Target, a ferredoxin from Actinomycetes: MSLGIEISEKCSGHGRCYVLEPGLFEPDDEGYAVALRTAVTGEADCASARRAATACPEGAILLTEVG

Starting antibody Fv, numbered sequentially along each chain: VH: EVQLVESGGGLVKPGGSLRLSCAASGFTFSKYWMSWVRQTPEKRLEWVATISPGGGETYFPDSVQGRFTISRDNAKNSLYLQMNSLRAEDTAVYYCARNLRGGLDRVIRSWGQGTTVTVSS VL: DIVMTQTPLSLSVTPGQPASISCKSSQSVVDEYGLNKLNWYLQKPGQSPQLLIYLALVRASGVPDRFSGSGSGTDFTLKISRVEAEDVGVYYCLQNLEYPLTFGGGTKVEIK

Predicted complex (target, then binder):
Amino acid sequence: MSLGIEISEKCSGHGRCYVLEPGLFEPDDEGYAVALRTAVTGEADCASARRAATACPEGAILLTEVG
Amino acid sequence: EVQLVESGGGLVKPGGSLRLSCAASGFTFSKYWMSWVRQTPEKRLEWVATISPGGGETYFPDSVQGRFTISRDNAKNSLYLQMNSLRAEDTAVYYCARNLRGGLDRVIRSWGQGTTVTVSS
Amino acid sequence: DIVMTQTPLSLSVTPGQPASISCKSSQSVVDEYGLNKLNWYLQKPGQSPQLLIYLALVRASGVPDRFSGSGSGTDFTLKISRVEAEDVGVYYCLQNLEYPLTFGGGTKVEIK
């Protein structure tokens, strides 16, 4: 299973995703989340991406199932 | 590049008033929370005031509440601190600072060079 | 008000050796999202303070990876894995969970 990762315009910079999942997300210069990868594969990385998306207060992390 | 330049510091007698200014550039000033932080001669840092991007929310510690007013002019990219009823303990270097935005809007990110205020008889 | 206590007050370090600075708050600085609202700043001689760490553990842009933050709740640590000459100055923690925002008293780091 693969998940595509996007950060939407709704990001308000709370920082929860990159504190919880620093392997997938990092802050930009303004503290807004940036995805380190545009897609992840495998159960562990997909679970991490889903945790980050659930934890985001604004729902700014968008996950798209691929294939 | 973010730039914050403070001015208006000087020597003033106890009970006097002084108005500090901060000229901002290198970012969209009207989108950011702004703060004043002072550093005493003993090198302690003390938060002094914070103002919202629109100017409608302001916050102060008890030590300056009622004596200091923070304001901004978004058309001029300028931040101000009006200091009244000054006391010797207000002697400090005053820094203008830009906070981050959003949920991190209490994170003081970028600091100016400071302007010195001395309150002395 | 949340009181922030830093230890030690000063620290003399041989170049290349690690350094560790403690910051303790009088009450929890954890927000409603479970994030620690704790920042670290460095003021180098003759300069303004600069942000090193926010959210207790996130390095600000441009900060070398030899700086790391850790801790939660009320007990926080800034570590420098190998101190360099450019790291001298005064380090401050700041809680930004609630107003008034409050700084620790500072820790001076110097090279011996």

All structures and effects on binding here are a model's predictions, not measurements.

## Mutant 1

The mutations are heavy-chain Tyr32Met + light-chain Ser61Asp. Tyr32 in CDR-H1 and Ser61 in CDR-L2 lie against and hydrogen-bond to target Glu30 and Asp29, respectively.

Computed binding goes down, so the starting design remains the baseline. The model cannot place the mutant reliably. Both mutations remove a hydroxyl facing an acidic loop, and Asp61 may also repel target Asp29.

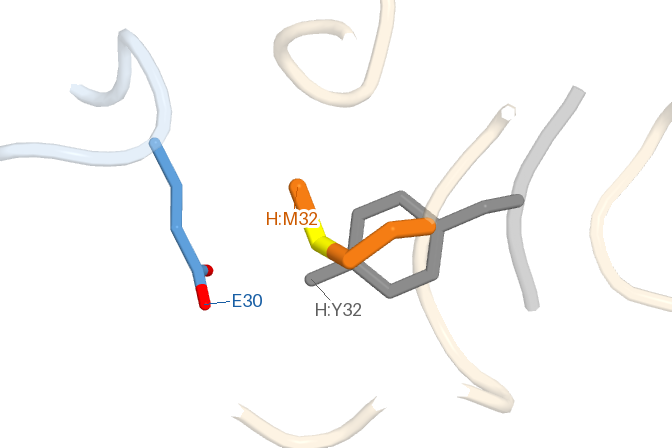
Heavy-chain Tyr32Met near target Glu30, with the old side chain gray, the new one orange and target residues blue. Here and below, any dashes link polar atoms that lie close in one sampled model; a bond that most other predictions lack is treated as absent in the text.

## Mutant 2

Next is light-chain Tyr33Arg + Val58Ile. Tyr33 in CDR-L1 rests against target His14 and Pro57, and its backbone hydrogen-bonds to target Arg16. Val58 in CDR-L2 contacts target Tyr18 and Pro27.

Computed binding goes down and the pair is dropped. No dependable pose emerges. Arginine may be a poor substitute for a ring, especially near target Arg16, or the larger isoleucine may crowd its site.

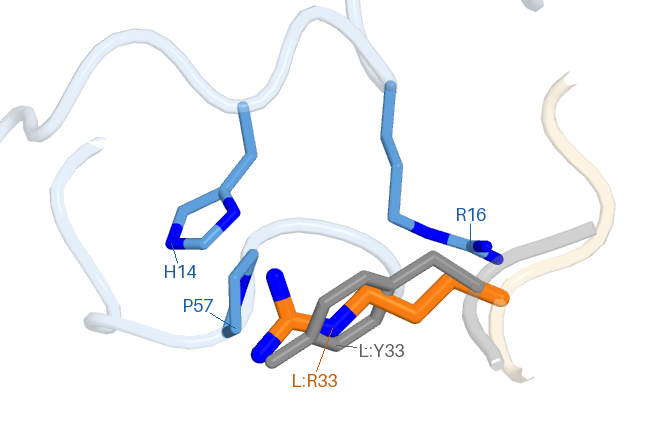
Light-chain Tyr33Arg with target His14, Arg16 and Pro57.

## Mutant 3

Heavy-chain Leu100Ala + light-chain Tyr33Met changes the CDR-H3 leucine that leans on target Glu30 and the tyrosine beside target His14 and Pro57.

The baseline stays, as computed binding goes down. The binding mode is uncertain. Alanine probably covers too little of Glu30, and methionine lacks the flat face that tyrosine offers to histidine and proline.

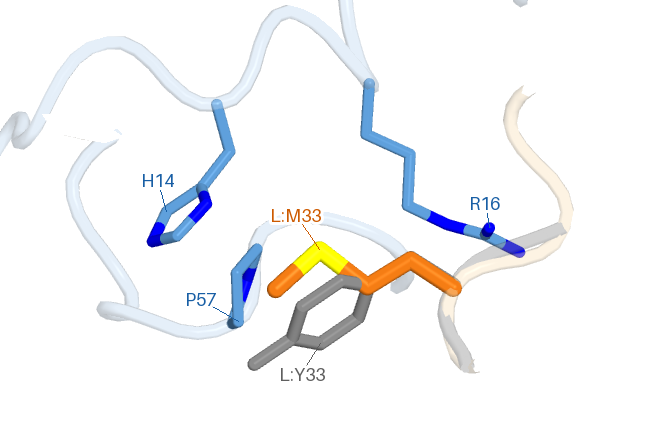
Light-chain Tyr33Met beside target His14, Arg16 and Pro57.

## Mutant 4

This mutant carries heavy-chain Gly56Asp + Gly103Ile. Gly56 in CDR-H2 has no lasting target contact, while Gly103 in CDR-H3 forms a backbone-to-backbone hydrogen bond with target Ser12.

Computed binding goes down, and neither mutation is kept. The model settles on no clear pose. A bulky, branched side chain may not fit where the backbones meet, though Asp56 could also contribute.

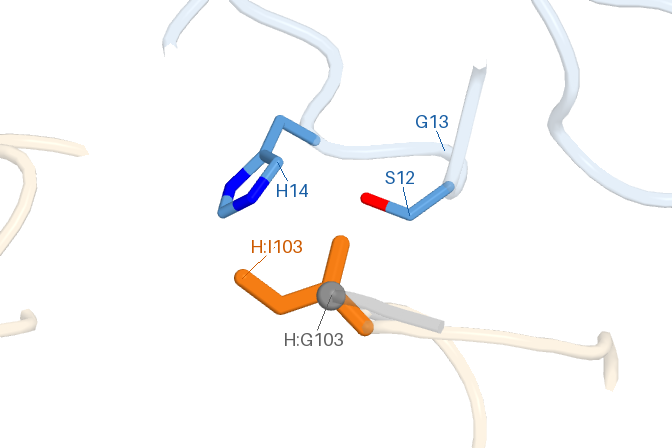
Heavy-chain Gly103Ile with target Ser12, Gly13 and His14.

## Mutant 5

The mutations are heavy-chain Leu100Tyr + Gly103Ser + light-chain Gly34Asp. Leu100 contacts target Glu30, Gly103 pairs with the backbone of target Ser12, and Gly34 in CDR-L1 makes no consistent contact.

Computed binding goes up sharply, and this becomes the baseline. Ser103 keeps the backbone pairing while nestling against target Ser12 and His14 and adding hydrogen bonds to both. Tyr100 still lies against Glu30, and Asp34 only grazes target Arg16. Heavy-chain Arg109 takes over the Glu30 salt bridge from heavy-chain Arg98 and hydrogen-bonds to the backbone of target Asp29, while heavy-chain Leu104 loses its packing with target Gly13. A small hydroxyl plausibly suits the tight, polar site at 103, but the gain belongs to the three mutations together.

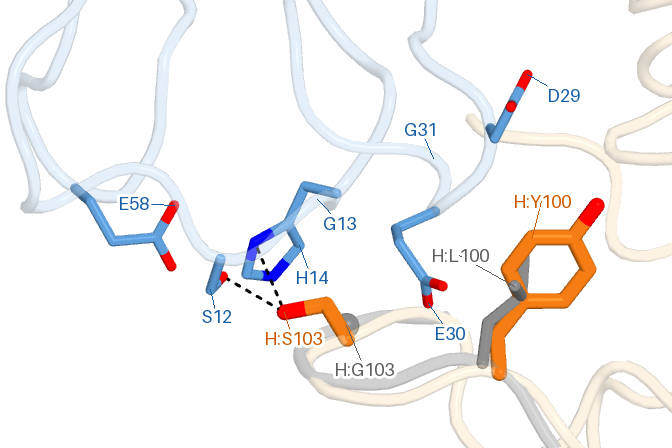
Heavy-chain Gly103Ser and Leu100Tyr with target Ser12 to His14 and Asp29 to Gly31.

## Mutant 6

Heavy-chain Tyr100Met + Leu104Phe alters the CDR-H3 residues that sit against target Glu30 and Gly31, respectively.

Computed binding goes down steeply, leaving mutant 5 as the baseline. The pose is unreliable. Methionine gives up the ring beside Glu30, and phenylalanine may be too large to lie so near the target backbone.

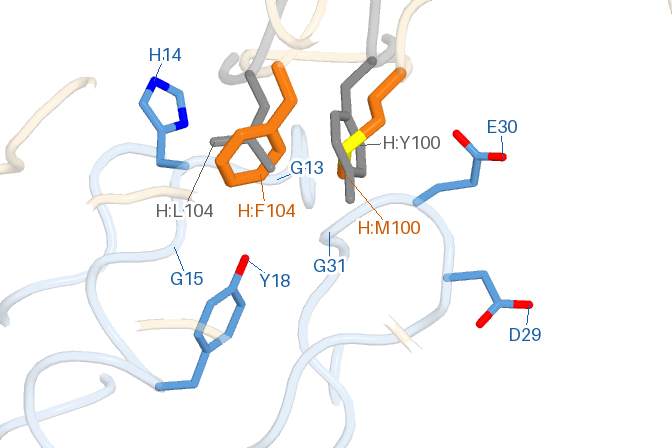
Heavy-chain Leu104Phe and Tyr100Met with nearby target residues, including Gly13, Glu30 and Gly31.

## Mutant 7

In light-chain Leu35Ser + Leu57Val, both sites face a target helix. Leu35 in CDR-L1 contacts its Arg16 and Val19, and Leu57 in CDR-L2 contacts Val19.

Computed binding goes up, and both mutations join the baseline. Val57 keeps the Val19 contact, while Ser35 just brushes target His14 and Arg16. The backbone of light-chain Asp34 gains a hydrogen bond to Arg16, and light-chain Tyr54 eases away from target Tyr18. The shorter side chains may let CDR-L1 settle more favorably against the helix.

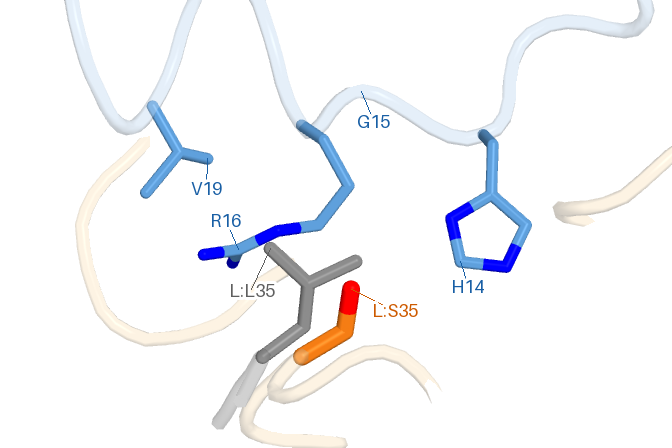
Light-chain Leu35Ser with target His14, Gly15, Arg16 and Val19.

## Mutant 8

Here the mutations are heavy-chain Tyr32Phe + Arg109Leu + light-chain Tyr54Glu. Tyr32 hydrogen-bonds to target Glu30, and Arg109 forms a salt bridge with it while bonding to the backbone of target Asp29. Tyr54, a framework residue, lightly touches target Tyr18, Pro27 and Gly31.

Computed binding goes down by a wide margin, so the mutant is set aside. It has no trustworthy pose. Glu30 loses both a hydroxyl partner and a positive one, and a new acid arrives near an already acidic patch. Any of these could be costly.

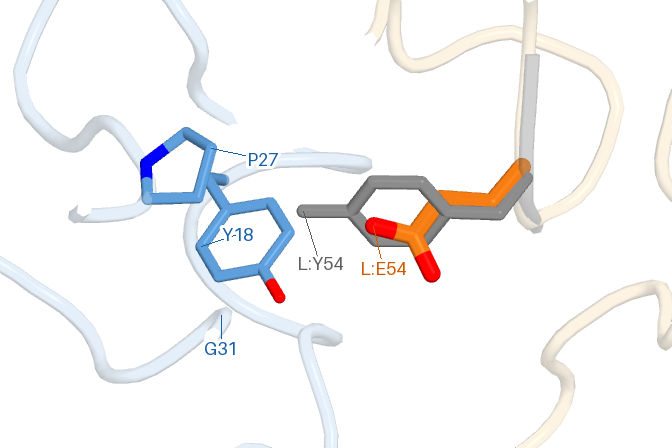
Light-chain Tyr54Glu, laid onto the baseline's pose, with target Tyr18, Pro27 and Gly31.

## Mutant 9

Heavy-chain Lys31Asp + Arg101Lys changes a CDR-H1 residue with no regular target contact and a CDR-H3 residue that now only skims target Ser12, Glu30 and Tyr32.

Computed binding goes up, making this the new baseline. Asp31 also stays clear of the target, and Lys101 makes the same faint contacts as the arginine. The contacts do not explain the gain.

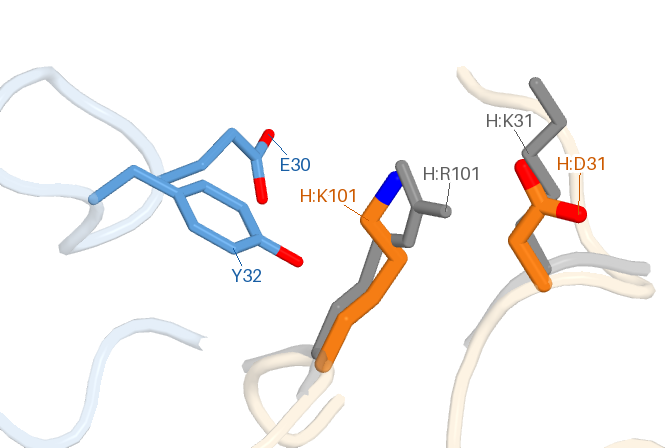
Heavy-chain Arg101Lys and Lys31Asp with target Glu30 and Tyr32.

## Mutant 10

The next mutant is heavy-chain Tyr32Val + Tyr100Lys + light-chain Ser35Gly. Both tyrosines press against target Glu30, with Tyr32 also hydrogen-bonding to it. Ser35 is in slight contact with target His14 and Arg16.

Computed binding goes down heavily, and mutant 9 remains the baseline. Val32 loses touch with the target, Lys100 trades its Glu30 packing for a hydrogen bond to the backbone of target Asp29, and Gly35 only grazes Arg16. Heavy-chain Lys101 now rests against Glu30, but flexible lysines seem a poor replacement for the rings around it.

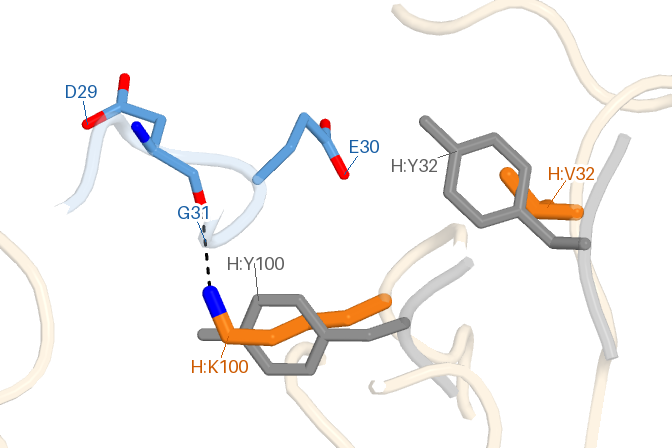
Heavy-chain Tyr100Lys and Tyr32Val with target Asp29, Glu30 and Gly31.

## Mutant 11

This one combines heavy-chain Gly102Ala + light-chain Asp34Asn + Ser35Arg. Gly102 in CDR-H3 brushes target Ser12 and Tyr32, the Asp34 backbone hydrogen-bonds to target Arg16, and Ser35 skims target His14 and Arg16.

All three are discarded, as computed binding goes down markedly. Yet Ala102 now contacts Ser12, Asn34 keeps the backbone bond, and Arg35 lies against His14 and Arg16 and bonds to the His14 backbone. These contacts do not account for the loss. Removing a negative charge and adding a positive one beside Arg16 may be unfavorable, or CDR-H3 may need glycine's flexibility.

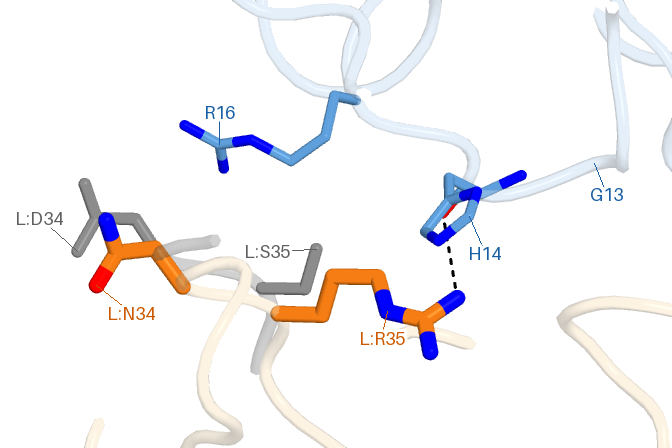
Light-chain Ser35Arg and Asp34Asn with target Gly13, His14 and Arg16.

## Mutant 12

Heavy-chain Gly102Thr + light-chain Tyr33Thr replaces the glycine near target Ser12 and Tyr32 and the tyrosine that contacts target His14, Pro57 and, through its backbone, Arg16.

Computed binding goes down a long way, and the baseline holds. Thr102 fits against Ser12 and Tyr32 and hydrogen-bonds to the Ser12 backbone. Thr33 retains the Arg16 bond and the Pro57 contact but loses His14. That lost ring contact is a plausible cause, as is strain from a side chain at 102.

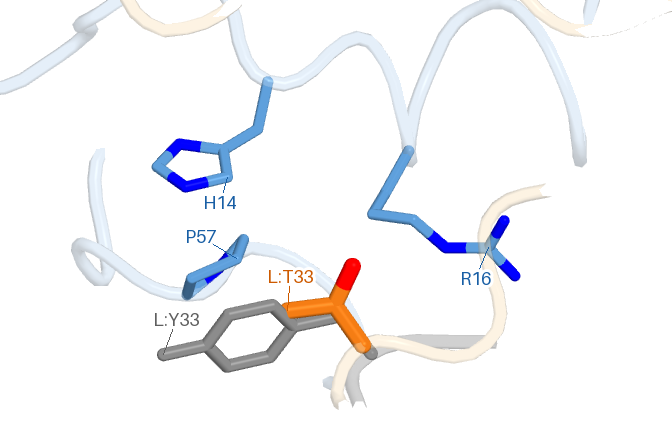
Light-chain Tyr33Thr with target His14, Arg16 and Pro57.

## Mutant 13

The mutations are light-chain Tyr33Arg + Tyr54Thr. Tyr33 lies against target His14 and Pro57 with its backbone bonded to target Arg16, and in the current baseline Tyr54 rests on target Tyr18.

Computed binding goes down sharply, so neither is carried forward. The model finds no convincing pose. Losing aromatic packing at two separate sites probably leaves the light chain poorly anchored.

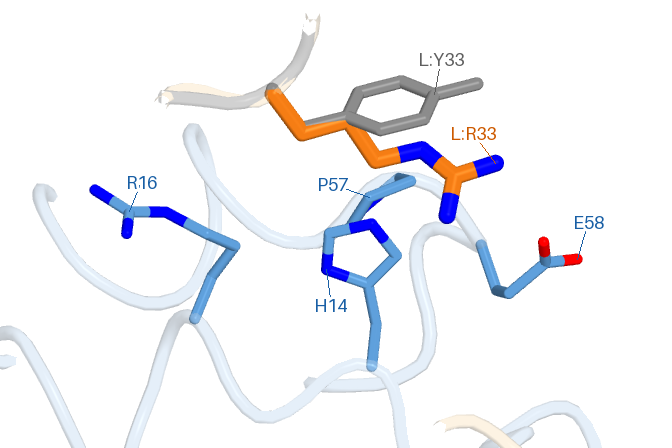
Light-chain Tyr33Arg, laid onto the baseline's pose, with target His14, Arg16, Pro57 and Glu58.

## Mutant 14

In heavy-chain Tyr32Asn + Leu104Ala, the old tyrosine contacts and hydrogen-bonds to target Glu30, and the old leucine covers target Gly31.

The baseline is unchanged, since computed binding goes down substantially. Asn32 makes no stable contact, and Ala104 only brushes target Gly13. Heavy-chain Arg98 regains its Glu30 salt bridge and heavy-chain Tyr100 meets Gly31, without making up the loss. Asparagine is polar but probably too short to reach Glu30, and alanine likely underfills the leucine's site.

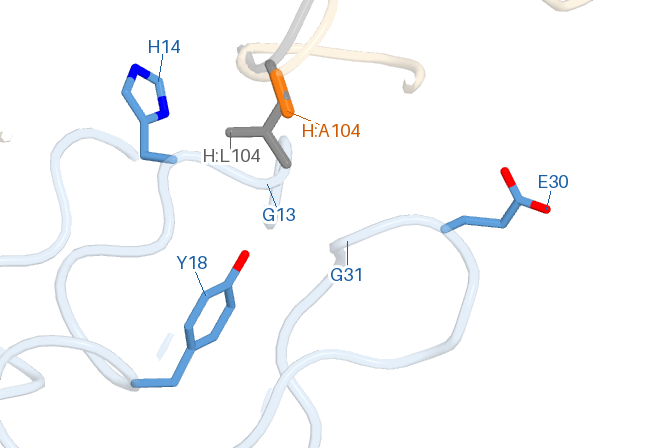
Heavy-chain Leu104Ala with target Gly13, His14, Tyr18, Glu30 and Gly31.

## Mutant 15

This mutant is heavy-chain Tyr100Lys + Ser103Gly + light-chain Asp34Gly. Tyr100 rests on target Glu30. Ser103 sits against target Ser12 and His14, with backbone and side-chain hydrogen bonds to Ser12. The Asp34 backbone bonds to target Arg16.

Computed binding goes down greatly, and the mutant is not kept. Gly103 loses its hydrogen bonds and only skims Ser12, while Gly34 retains the Arg16 bond. Lys100 contacts target Gly13, Glu30 and Gly31 and bonds to both glycine backbones. The Glu30 salt bridge passes from heavy-chain Arg109 to Arg98, heavy-chain Leu104 leaves Gly31, and light-chain Asp31 gains a hydrogen bond to His14. CDR-H3 appears to lose its fit, though the three mutations cannot be separated.

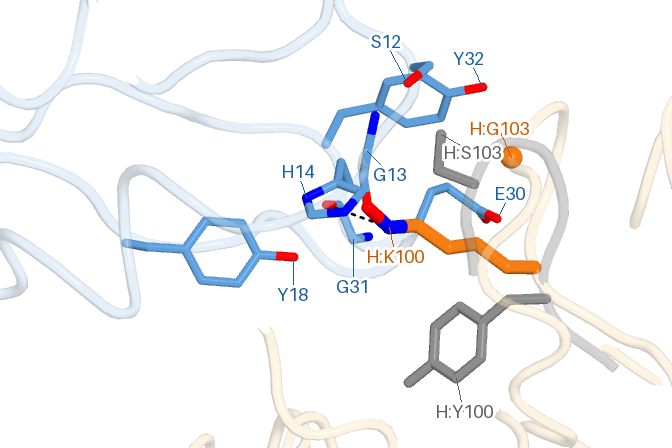
Heavy-chain Tyr100Lys and Ser103Gly with target residues including Ser12, His14, Glu30 and Gly31.

## Final design

The best design is mutant 9: VH: EVQLVESGGGLVKPGGSLRLSCAASGFTFSDYWMSWVRQTPEKRLEWVATISPGGGETYFPDSVQGRFTISRDNAKNSLYLQMNSLRAEDTAVYYCARNYKGSLDRVIRSWGQGTTVTVSS VL: DIVMTQTPLSLSVTPGQPASISCKSSQSVVDEYDSNKLNWYLQKPGQSPQLLIYLAVVRASGVPDRFSGSGSGTDFTLKISRVEAEDVGVYYCLQNLEYPLTFGGGTKVEIK

It carries heavy-chain Lys31Asp + Leu100Tyr + Arg101Lys + Gly103Ser and light-chain Gly34Asp + Leu35Ser + Leu57Val. Its computed binding is far above that of the start, and its interface is predicted with confidence.

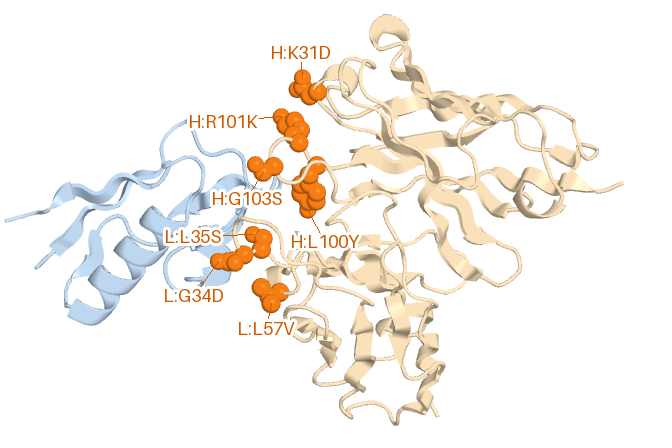
The final complex, with the target pale blue, the binder pale orange and side chains that differ from the start as orange spheres.

## What the target wants

Every mutant changes several residues, so the preferences at individual positions are inferences.

Around target Asp29 and Glu30, the predictions favor hydrogen-bond donors and aromatic cover: heavy-chain Tyr32, Tyr100 and Arg109, with light-chain Ser61. At target Ser12 and His14, they favor a small polar serine at heavy-chain 103, flanked by Gly102 and by a medium-sized hydrophobic Leu104 over target Gly31.

On the light chain, they favor the Tyr33 ring against target His14 and Pro57, with the backbones of Tyr33 and Asp34 bonding to target Arg16 and a small serine at 35. Tyr54, Leu55, Val57 and Val58 supply aromatic and compact hydrophobic side chains for target Gly15, Tyr18, Val19 and Pro27.

The predictions argue against replacing the interface tyrosines, enlarging heavy-chain 102, putting a bulky residue at heavy-chain 103 or resizing heavy-chain 104. They also disfavor new positive charge beside target Arg16 and acids at light-chain 54 or 61. Extra contacts alone are a poor guide, since several mutants gain them while computed binding goes down.